The target is the probable 3',5'-cyclic phosphodiesterase pde-3 of Caenorhabditis elegans. The site considered here is a largely helical surface bordered by loops, and the binder is a nanobody (VHH).

Target sequence: RYDTRELDTDPDLAETAVWSFPIFQMSRKHPQTILSRLTYNIFQQAELFRIFKVSPIKFFNFFHALEKGYWEIPYHNRIHAADVLHGCYYLSAHPVRSTFLTPKTPDSVLTPPHPHHQHSSIMSQLSTLELMALFTAAAMHDYDHPGRTNAFLVQVEDKKAILYNDRSVLENHHAAESWKLLNKPENHFIENLDPAEMKRFRYLVLEYILATDLKQHFEIIMTFTERLTEIDVQVETDRLLIGKLLIKMADINSPTKPYGLHRQWTDRICEEFYEQGDDERRRGLPITPYMDRGDAQVAKLQDSFIAHVVSPLATAMNECGLLPILPGLDTSELIINMEHNHRKWKEQIELE

Starting nanobody: QLQLQESGPGLVKPSETLSLTCTVSGGSIRSLDFYWGWIRQPPGKGLEWIGDIYVSGQTYYNPSLENRVTISVDTSKNQFSLKLSSVTAADTAVYYCAREWWVTTGWPHFDVRGQGTLVTVSS

The predicted pose of the binder on its target:
Amino acid sequence: RYDTRELDTDPDLAETAVWSFPIFQMSRKHPQTILSRLTYNIFQQAELFRIFKVSPIKFFNFFHALEKGYWEIPYHNRIHAADVLHGCYYLSAHPVRSTFLTPKTPDSVLTPPHPHHQHSSIMSQLSTLELMALFTAAAMHDYDHPGRTNAFLVQVEDKKAILYNDRSVLENHHAAESWKLLNKPENHFIENLDPAEMKRFRYLVLEYILATDLKQHFEIIMTFTERLTEIDVQVETDRLLIGKLLIKMADINSPTKPYGLHRQWTDRICEEFYEQGDDERRRGLPITPYMDRGDAQVAKLQDSFIAHVVSPLATAMNECGLLPILPGLDTSELIINMEHNHRKWKEQIELE
Amino acid sequence: QLQLQESGPGLVKPSETLSLTCTVSGGSIRSLDFYWGWIRQPPGKGLEWIGDIYVSGQTYYNPSLENRVTISVDTSKNQFSLKLSSVTAADTAVYYCAREWWVTTGWPHFDVRGQGTLVTVSS
Repeated sequence: RYDTRELDTDPDLAETAVWSFPIFQMSRKHPQTILSRLTYNIFQQAELFRIFKVSPIKFFNFFHALEKGYWEIPYHNRIHAADVLHGCYYLSAHPVRSTFLTPKTPDSVLTPPHPHHQHSSIMSQLSTLELMALFTAAAMHDYDHPGRTNAFLVQVEDKKAILYNDRSVLENHHAAESWKLLNKPENHFIENLDPAEMKRFRYLVLEYILATDLKQHFEIIMTFTERLTEIDVQVETDRLLIGKLLIKMADINSPTKPYGLHRQWTDRICEEFYEQGDDERRRGLPITPYMDRGDAQVAKLQDSFIAHVVSPLATAMNECGLLPILPGLDTSELIINMEHNHRKWKEQIELE
Repeated sequence: QLQLQESGPGLVKPSETLSLTCTVSGGSIRSLDFYWGWIRQPPGKGLEWIGDIYVSGQTYYNPSLENRVTISVDTSKNQFSLKLSSVTAADTAVYYCAREWWVTTGWPHFDVRGQGTLVTVSS
């Protein structure tokens, strides 16, 4: 079903390392295959097929099956999975100004270092196994999401909440079900990893997916900020922490995107919230704040989300130089966009 | 093949409310991918975006009109509507309903448009 020659030359995928990548336009062109196509492109860019001897057949079997297992719900669908994967790629692929990343040493000695032009990408500091785990985890991270919150599942005593003892219910579900899918022989694109690599890959994928539980948000930020002066990219646990920042930033990226993308993500999450509120009403439960379609509070929700969730992470990463800065800009476009979008929501609140 | 059709009175008296309905056929108004919008073209002038609505009921309006405009959606009838209050002769225009999506830069793109209906504001 997939033609790698067509994918290798697809001009629509040529600029995947652009923050404003038109994910919604691409998904309309490829409504059932956007995640598989993007994952293939990114694996090729990172040379993961060659390095790990990945079977293209098993690769597409897995990622196509994974993509089909995302529900047709407004927000937590295959487009969101592709968007988070794209974010992980963008954030890892560009040189960053961080002082604790080591410059990538070229194979040639003909290019002497220049003090203000010697920057490493996060991708160059992670092992290729760590990159494969990050990108795979991004694709998996919301697999089989029902469009309901952990709190809702706990409240209604859903089978998943009982199974996982009310702790990171959805995130454990995503990890477990996507791993079962990967372990099917026809889907097992990691079959050529040796036993140590396989054990490490599984550990990393689980750590990245579980890090997307927002209950872990401030703990991860605090752990990073407290360790800043001691971060050593030669230490595996410090590389893991950096990878967690990447997938978290990508997972909550919407306010850091240009307004057109941000608006579309905002409208989608609100509709999914309203679907939960409708379900709560049908069950005779109190409607969760912000989830009543008859009492829309979009600007207040977005102001709170940016101020309390997105800005703390984005600012922490920007201040230590972990966010890419495009030529001609004084700071990351993520910060510029976030401040623009936040100002628009605050103005909307004042008009209400 | 999605089709949009405007309906409503072609003549409205000054200070009254202009009311139009757009009927969507060949597709569902409950799309998660698209917005449902109104645009108009006054005689001899360019197109003016009035506003749009998402399936959630969330509306976005042209700031120059927002005090007078209401857009609503009725998913059970596969329709959406425009009300423009306190009309004057300046509101005389051909009114179009449209399906739109938003490009990355925050600009709406109209991929399907109705035939248009002339609404004249006259005593």

All structures and binding outcomes described here come from computation, not experiment. Residues are numbered sequentially along each chain, without an antibody numbering scheme. Each candidate is made from and compared with the template, the best design so far. The first template is the starting nanobody, which has no reliably modelled position on the target.

## Candidate 1: position 54

Histidine is put in place of Tyr54, a CDR2 residue with no assignable contacts. The mutation is predicted to render the nanobody less potent at binding the target, and Tyr54 stays. The complex remains uncertain, so contacts cannot explain the loss.

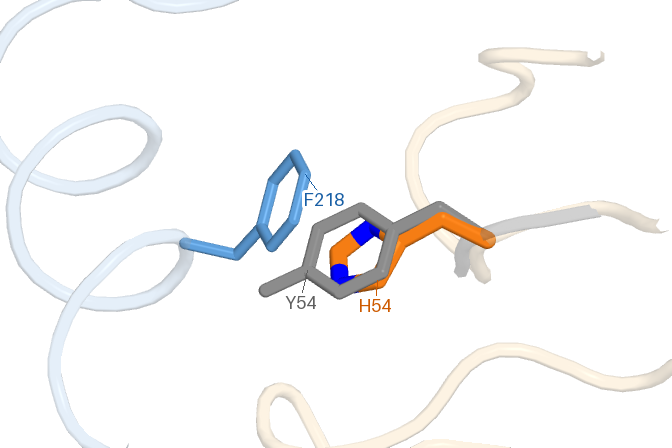
Histidine (orange) in place of Tyr54 (gray), with target Phe218 (blue) and the template overlaid on the candidate's pose. These views use one predicted model apiece and draw its polar contacts as dashes; the text goes by what most predictions agree on, which may be fewer bonds.

## Candidate 2: position 60

This candidate has serine in place of Tyr60 in CDR2, whose partners are likewise undefined. Its predicted binding is on par with that of the template, which is retained. Ser60 hydrogen-bonds to target Arg263, but this brings no evident advantage.

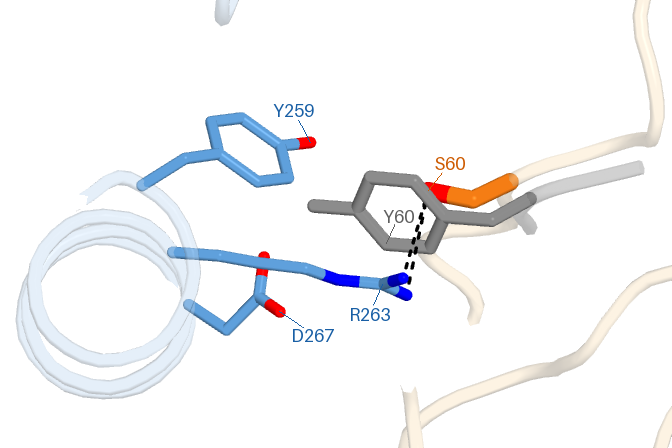
Serine in place of Tyr60, with target Tyr259, Arg263 and Asp267.

## Candidate 3: position 105

Glycine goes in place of Thr105, a CDR3 residue without established contacts. Engineered into the template, the mutation loosens predicted binding and is dropped. The nanobody still cannot be placed reliably; added loop flexibility is one possible cost.

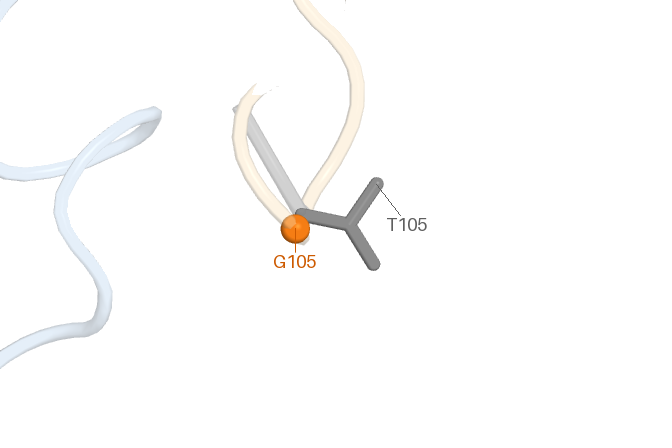
Glycine in place of Thr105, with no target residue near enough to draw.

## Candidate 4: position 105

Serine in place of Thr105 removes a methyl group from the same unplaced residue. The mutation is predicted to render the nanobody more potent at binding, and this candidate becomes the template. A defined complex emerges, in which Ser105 grazes target Gly260. So light a contact explains little, but serine may fit more easily than threonine without being as flexible as glycine.

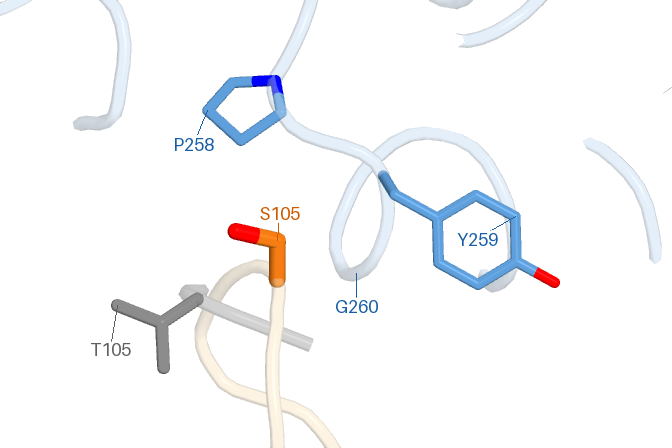
Serine in place of Thr105, with target Pro258, Tyr259 and Gly260.

## Candidate 5: positions 32 and 105

Methionine is put in place of both Leu32 and Ser105. Leu32, in CDR1, rests against target Pro74 and makes a backbone hydrogen bond to target Arg268, while Ser105 grazes target Gly260. This variant's computed binding is far weaker than that of the template, and the defined complex is lost. Methionine may be too large for position 105, although either mutation could be responsible.

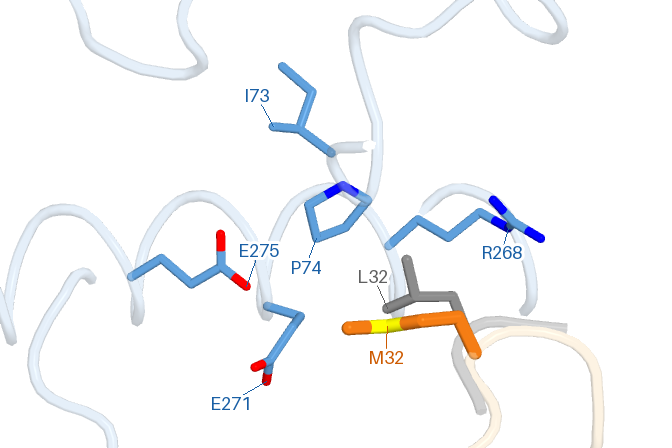
Methionine in place of Leu32, with target Ile73, Pro74, Arg268, Glu271 and Glu275.

## Candidate 6: position 33

Arginine goes in place of Asp33, a CDR1 residue that forms a salt bridge with target Arg268. Introduced into the template, the mutation greatly loosens predicted binding. No dependable pose remains, probably because an attractive charge pair has become a repulsive one.

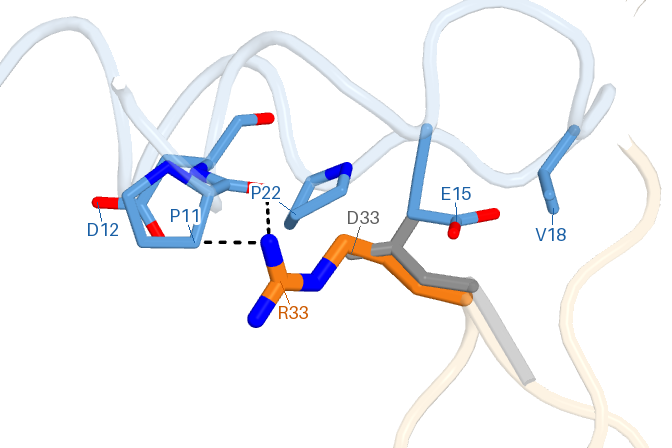
Arginine in place of Asp33, with target Pro11, Asp12, Glu15, Val18 and Pro22 and the template overlaid on the candidate's pose.

## Candidate 7: positions 32 and 58

Isoleucine in place of Leu32 is combined with tyrosine in place of Gln58. Leu32 contacts target Pro74 and Arg268, and Gln58, in CDR2, skims target Asp267, Ala296 and Val298. The pair is predicted to render the nanobody far less potent at binding. Its position becomes uncertain. Branching near the backbone at 32 or a bulky ring at 58 could disturb the fit, but the two effects are not separated.

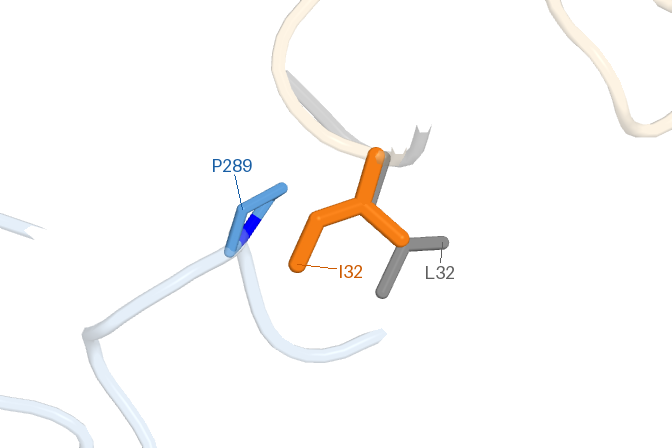
Isoleucine in place of Leu32, with target Pro289 and the template overlaid on the candidate's pose.

## Candidate 8: positions 32 and 103

The variant assessed here has phenylalanine in place of Leu32 and aspartate in place of Val103. Leu32 again meets target Pro74 and Arg268, while Val103, in CDR3, only brushes target Gln25. Predicted binding is stronger than that of the template, and both mutations are carried forward.

Phe32 keeps the backbone hydrogen bond and lies against target Ile73, Pro74 and Glu271. Asp103 lightly contacts target Gln25, Gly260 and Gln264. Elsewhere in the nanobody, Arg30 gains a salt bridge with target Glu275, Val55 meets target Glu271, and Thr104 meets target Pro22. Broader packing by the ring plausibly helps, though neither mutation is tested alone.

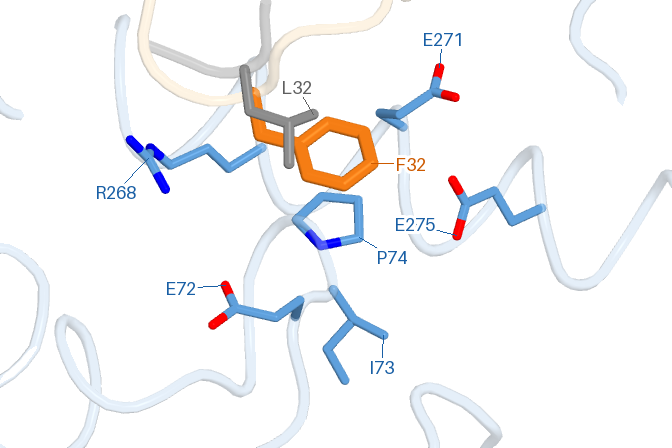
Phenylalanine in place of Leu32, with target Glu72, Ile73, Pro74, Arg268, Glu271 and Glu275.

## Candidate 9: positions 55 and 102

Tyrosine goes in place of Val55, which sits against target Glu271, and isoleucine in place of Trp102, which makes a backbone hydrogen bond to target Gln264. Engineered into the template, the mutations greatly tighten predicted binding, and both are kept.

Tyr55 still meets target Glu271. Ile102 retains the hydrogen bond and adds packing against target Arg263 and Gln264. Nanobody Phe32, Asp33 and Gln58 gain contacts with target Glu72, Arg28 and Asp267, respectively, while Phe32 leaves target Glu271 and Tyr54 leaves target Arg268. The smaller isoleucine may seat CDR3 better against the helix, but the gain can be assigned only to the pair.

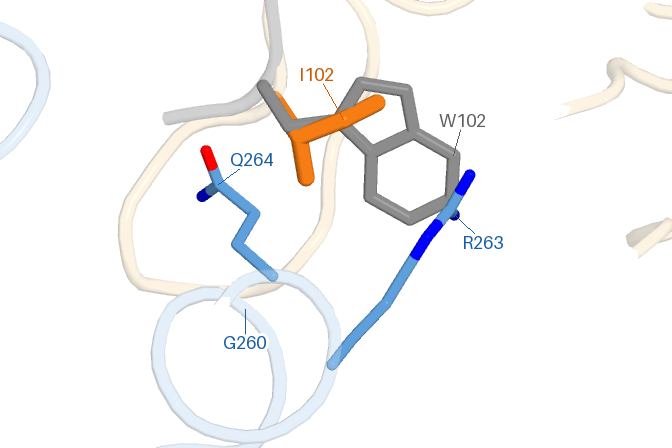
Isoleucine in place of Trp102, with target Gly260, Arg263 and Gln264.

## Candidate 10: positions 35 and 55

Valine is put in place of both Tyr35 and Tyr55. Tyr35, in CDR1, lies across target Arg263, Gln264 and Asp267 and hydrogen-bonds to the last; Tyr55 contacts target Glu271. The mutations are predicted to render the nanobody far less potent at binding, and no reliable complex results. Because earlier templates hold a defined pose with Val55, losing the ring and hydroxyl of Tyr35 is a likely contributor.

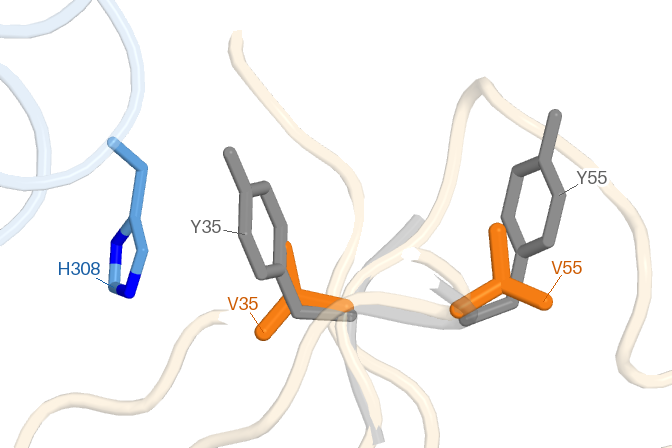
Valine in place of Tyr35 and Tyr55, with target His308 and the template overlaid on the candidate's pose.

## Candidate 11: positions 54 and 55

This candidate carries glutamine in place of Tyr54 and histidine in place of Tyr55. The tyrosines rest on target Asp267 and Glu271, respectively. Modelled binding is far weaker than that of the template, and new contacts cannot be assigned. The smaller side chains may cover the helix less well, consistent with the earlier decline with histidine at 54.

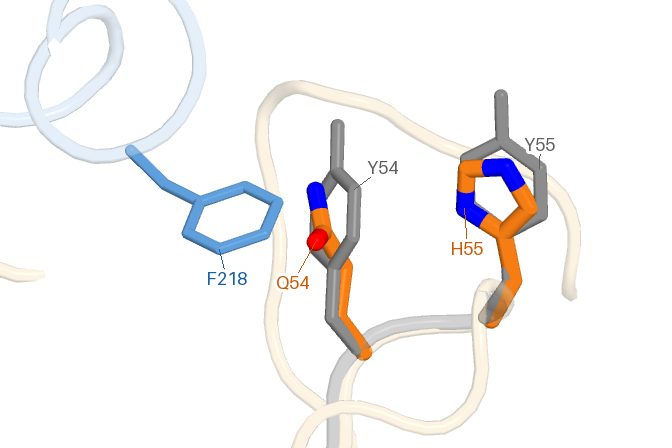
Glutamine in place of Tyr54 and histidine in place of Tyr55, with target Phe218 and the template overlaid on the candidate's pose.

## Candidate 12: position 35

Arginine goes in place of Tyr35, which spans target Arg263, Gln264 and Asp267. Built into the template, the mutation greatly loosens predicted binding.

Arg35 forms a salt bridge with target Asp267, packs against target Arg263 and hydrogen-bonds to its backbone, but brings two positive charges close together. Nanobody Gln58 and Tyr60 lose packing against target Asp267, as does Ile102 against target Gln264, while Tyr54 and Gln58 pick up target Arg268 and Val298, respectively. Repulsion and disturbed packing probably outweigh the new salt bridge.

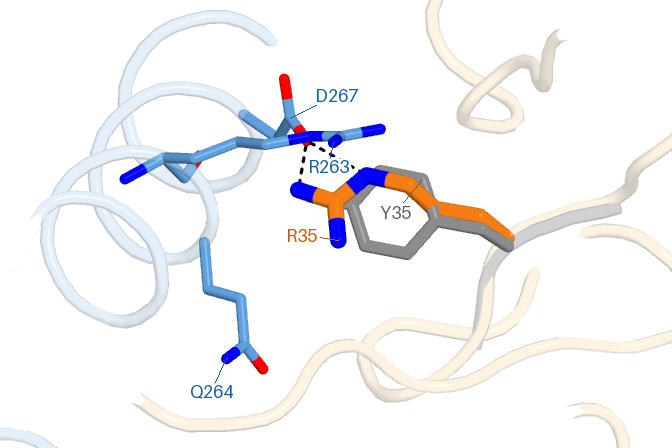
Arginine in place of Tyr35, with target Arg263, Gln264 and Asp267.

## Candidate 13: positions 52 and 60

Lysine is put in place of Asp52, the CDR2 salt-bridge partner of target Arg263, and aspartate in place of Tyr60, which rests on target Arg263 and Asp267 and hydrogen-bonds to the latter. Together they are predicted to render the nanobody far less potent at binding. The pose is unresolved. Either could introduce repulsion, Lys52 with target Arg263 or Asp60 with target Asp267.

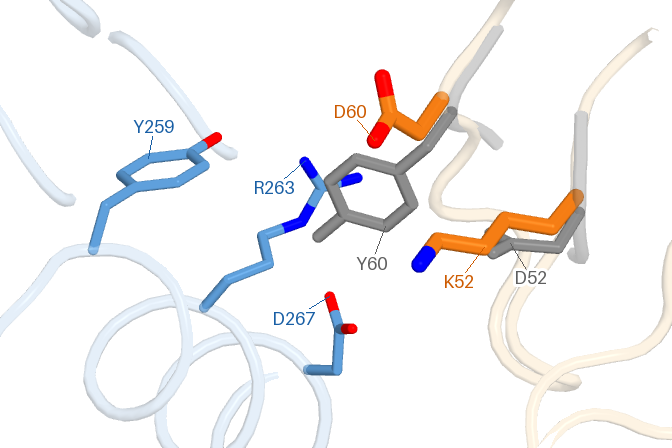
Aspartate in place of Tyr60 and lysine in place of Asp52, with target Tyr259, Arg263 and Asp267.

## Candidate 14: positions 55 and 56

The variant assessed has valine in place of Tyr55 and aspartate in place of Ser56. Both original residues contact target Glu271, and Ser56 also meets target Tyr274. Predicted binding is far weaker than that of the template, which is retained. No trustworthy pose remains, perhaps because Asp56 repels target Glu271, although losing the ring at 55 may also matter.

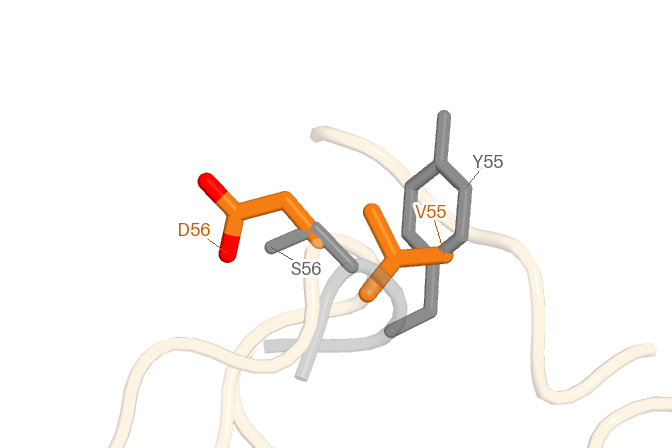
Aspartate in place of Ser56 and valine in place of Tyr55, with the template overlaid on the candidate's pose and no target residue near enough to draw.

## Final design and target preferences

Candidate 9 is the best design overall, with predicted binding far stronger than that of the starting nanobody and a confidently modelled interface. It differs from the start by Phe32, Tyr55, Ile102, Asp103 and Ser105.

Final nanobody: QLQLQESGPGLVKPSETLSLTCTVSGGSIRSFDFYWGWIRQPPGKGLEWIGDIYYSGQTYYNPSLENRVTISVDTSKNQFSLKLSSVTAADTAVYYCAREWIDTSGWPHFDVRGQGTLVTVSS

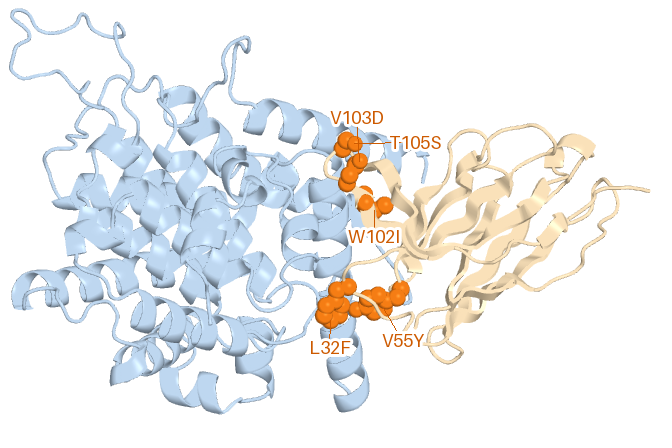
The final complex, with the target pale blue, the nanobody pale orange and the side chains that differ from the start as orange spheres.

The predictions favor a binder that covers the target helix from Gly260 to Tyr274 and complements its charges. Aspartates at binder positions 33 and 52 pair with target Arg268 and Arg263, respectively. Tyrosines at 35, 54 and 55 cover the stretch bearing target Asp267 and Glu271. Binder Tyr60 joins Tyr35 in hydrogen-bonding to target Asp267, although serine at 60 fares about as well in the starting nanobody.

Around this core, the favored binder has phenylalanine at 32 against the target loop from Glu72 to Pro74, aromatic Phe34 and Trp101 against target Arg28, and isoleucine at 102 against target Arg263 and Gln264. Its Thr104 bonds backbone to backbone with target Gly260, and serine is preferred at 105 despite making little contact. Several of these preferences rest on paired mutations or on modelled contacts alone.

The predictions disfavor positive charge at binder positions 33 and 35, histidine at 54 and glycine at 105. Less certainly, they also argue against lysine at 52, acidic residues at 56 or 60, a long side chain at 105, and smaller residues in place of the tyrosines at 35 and 55.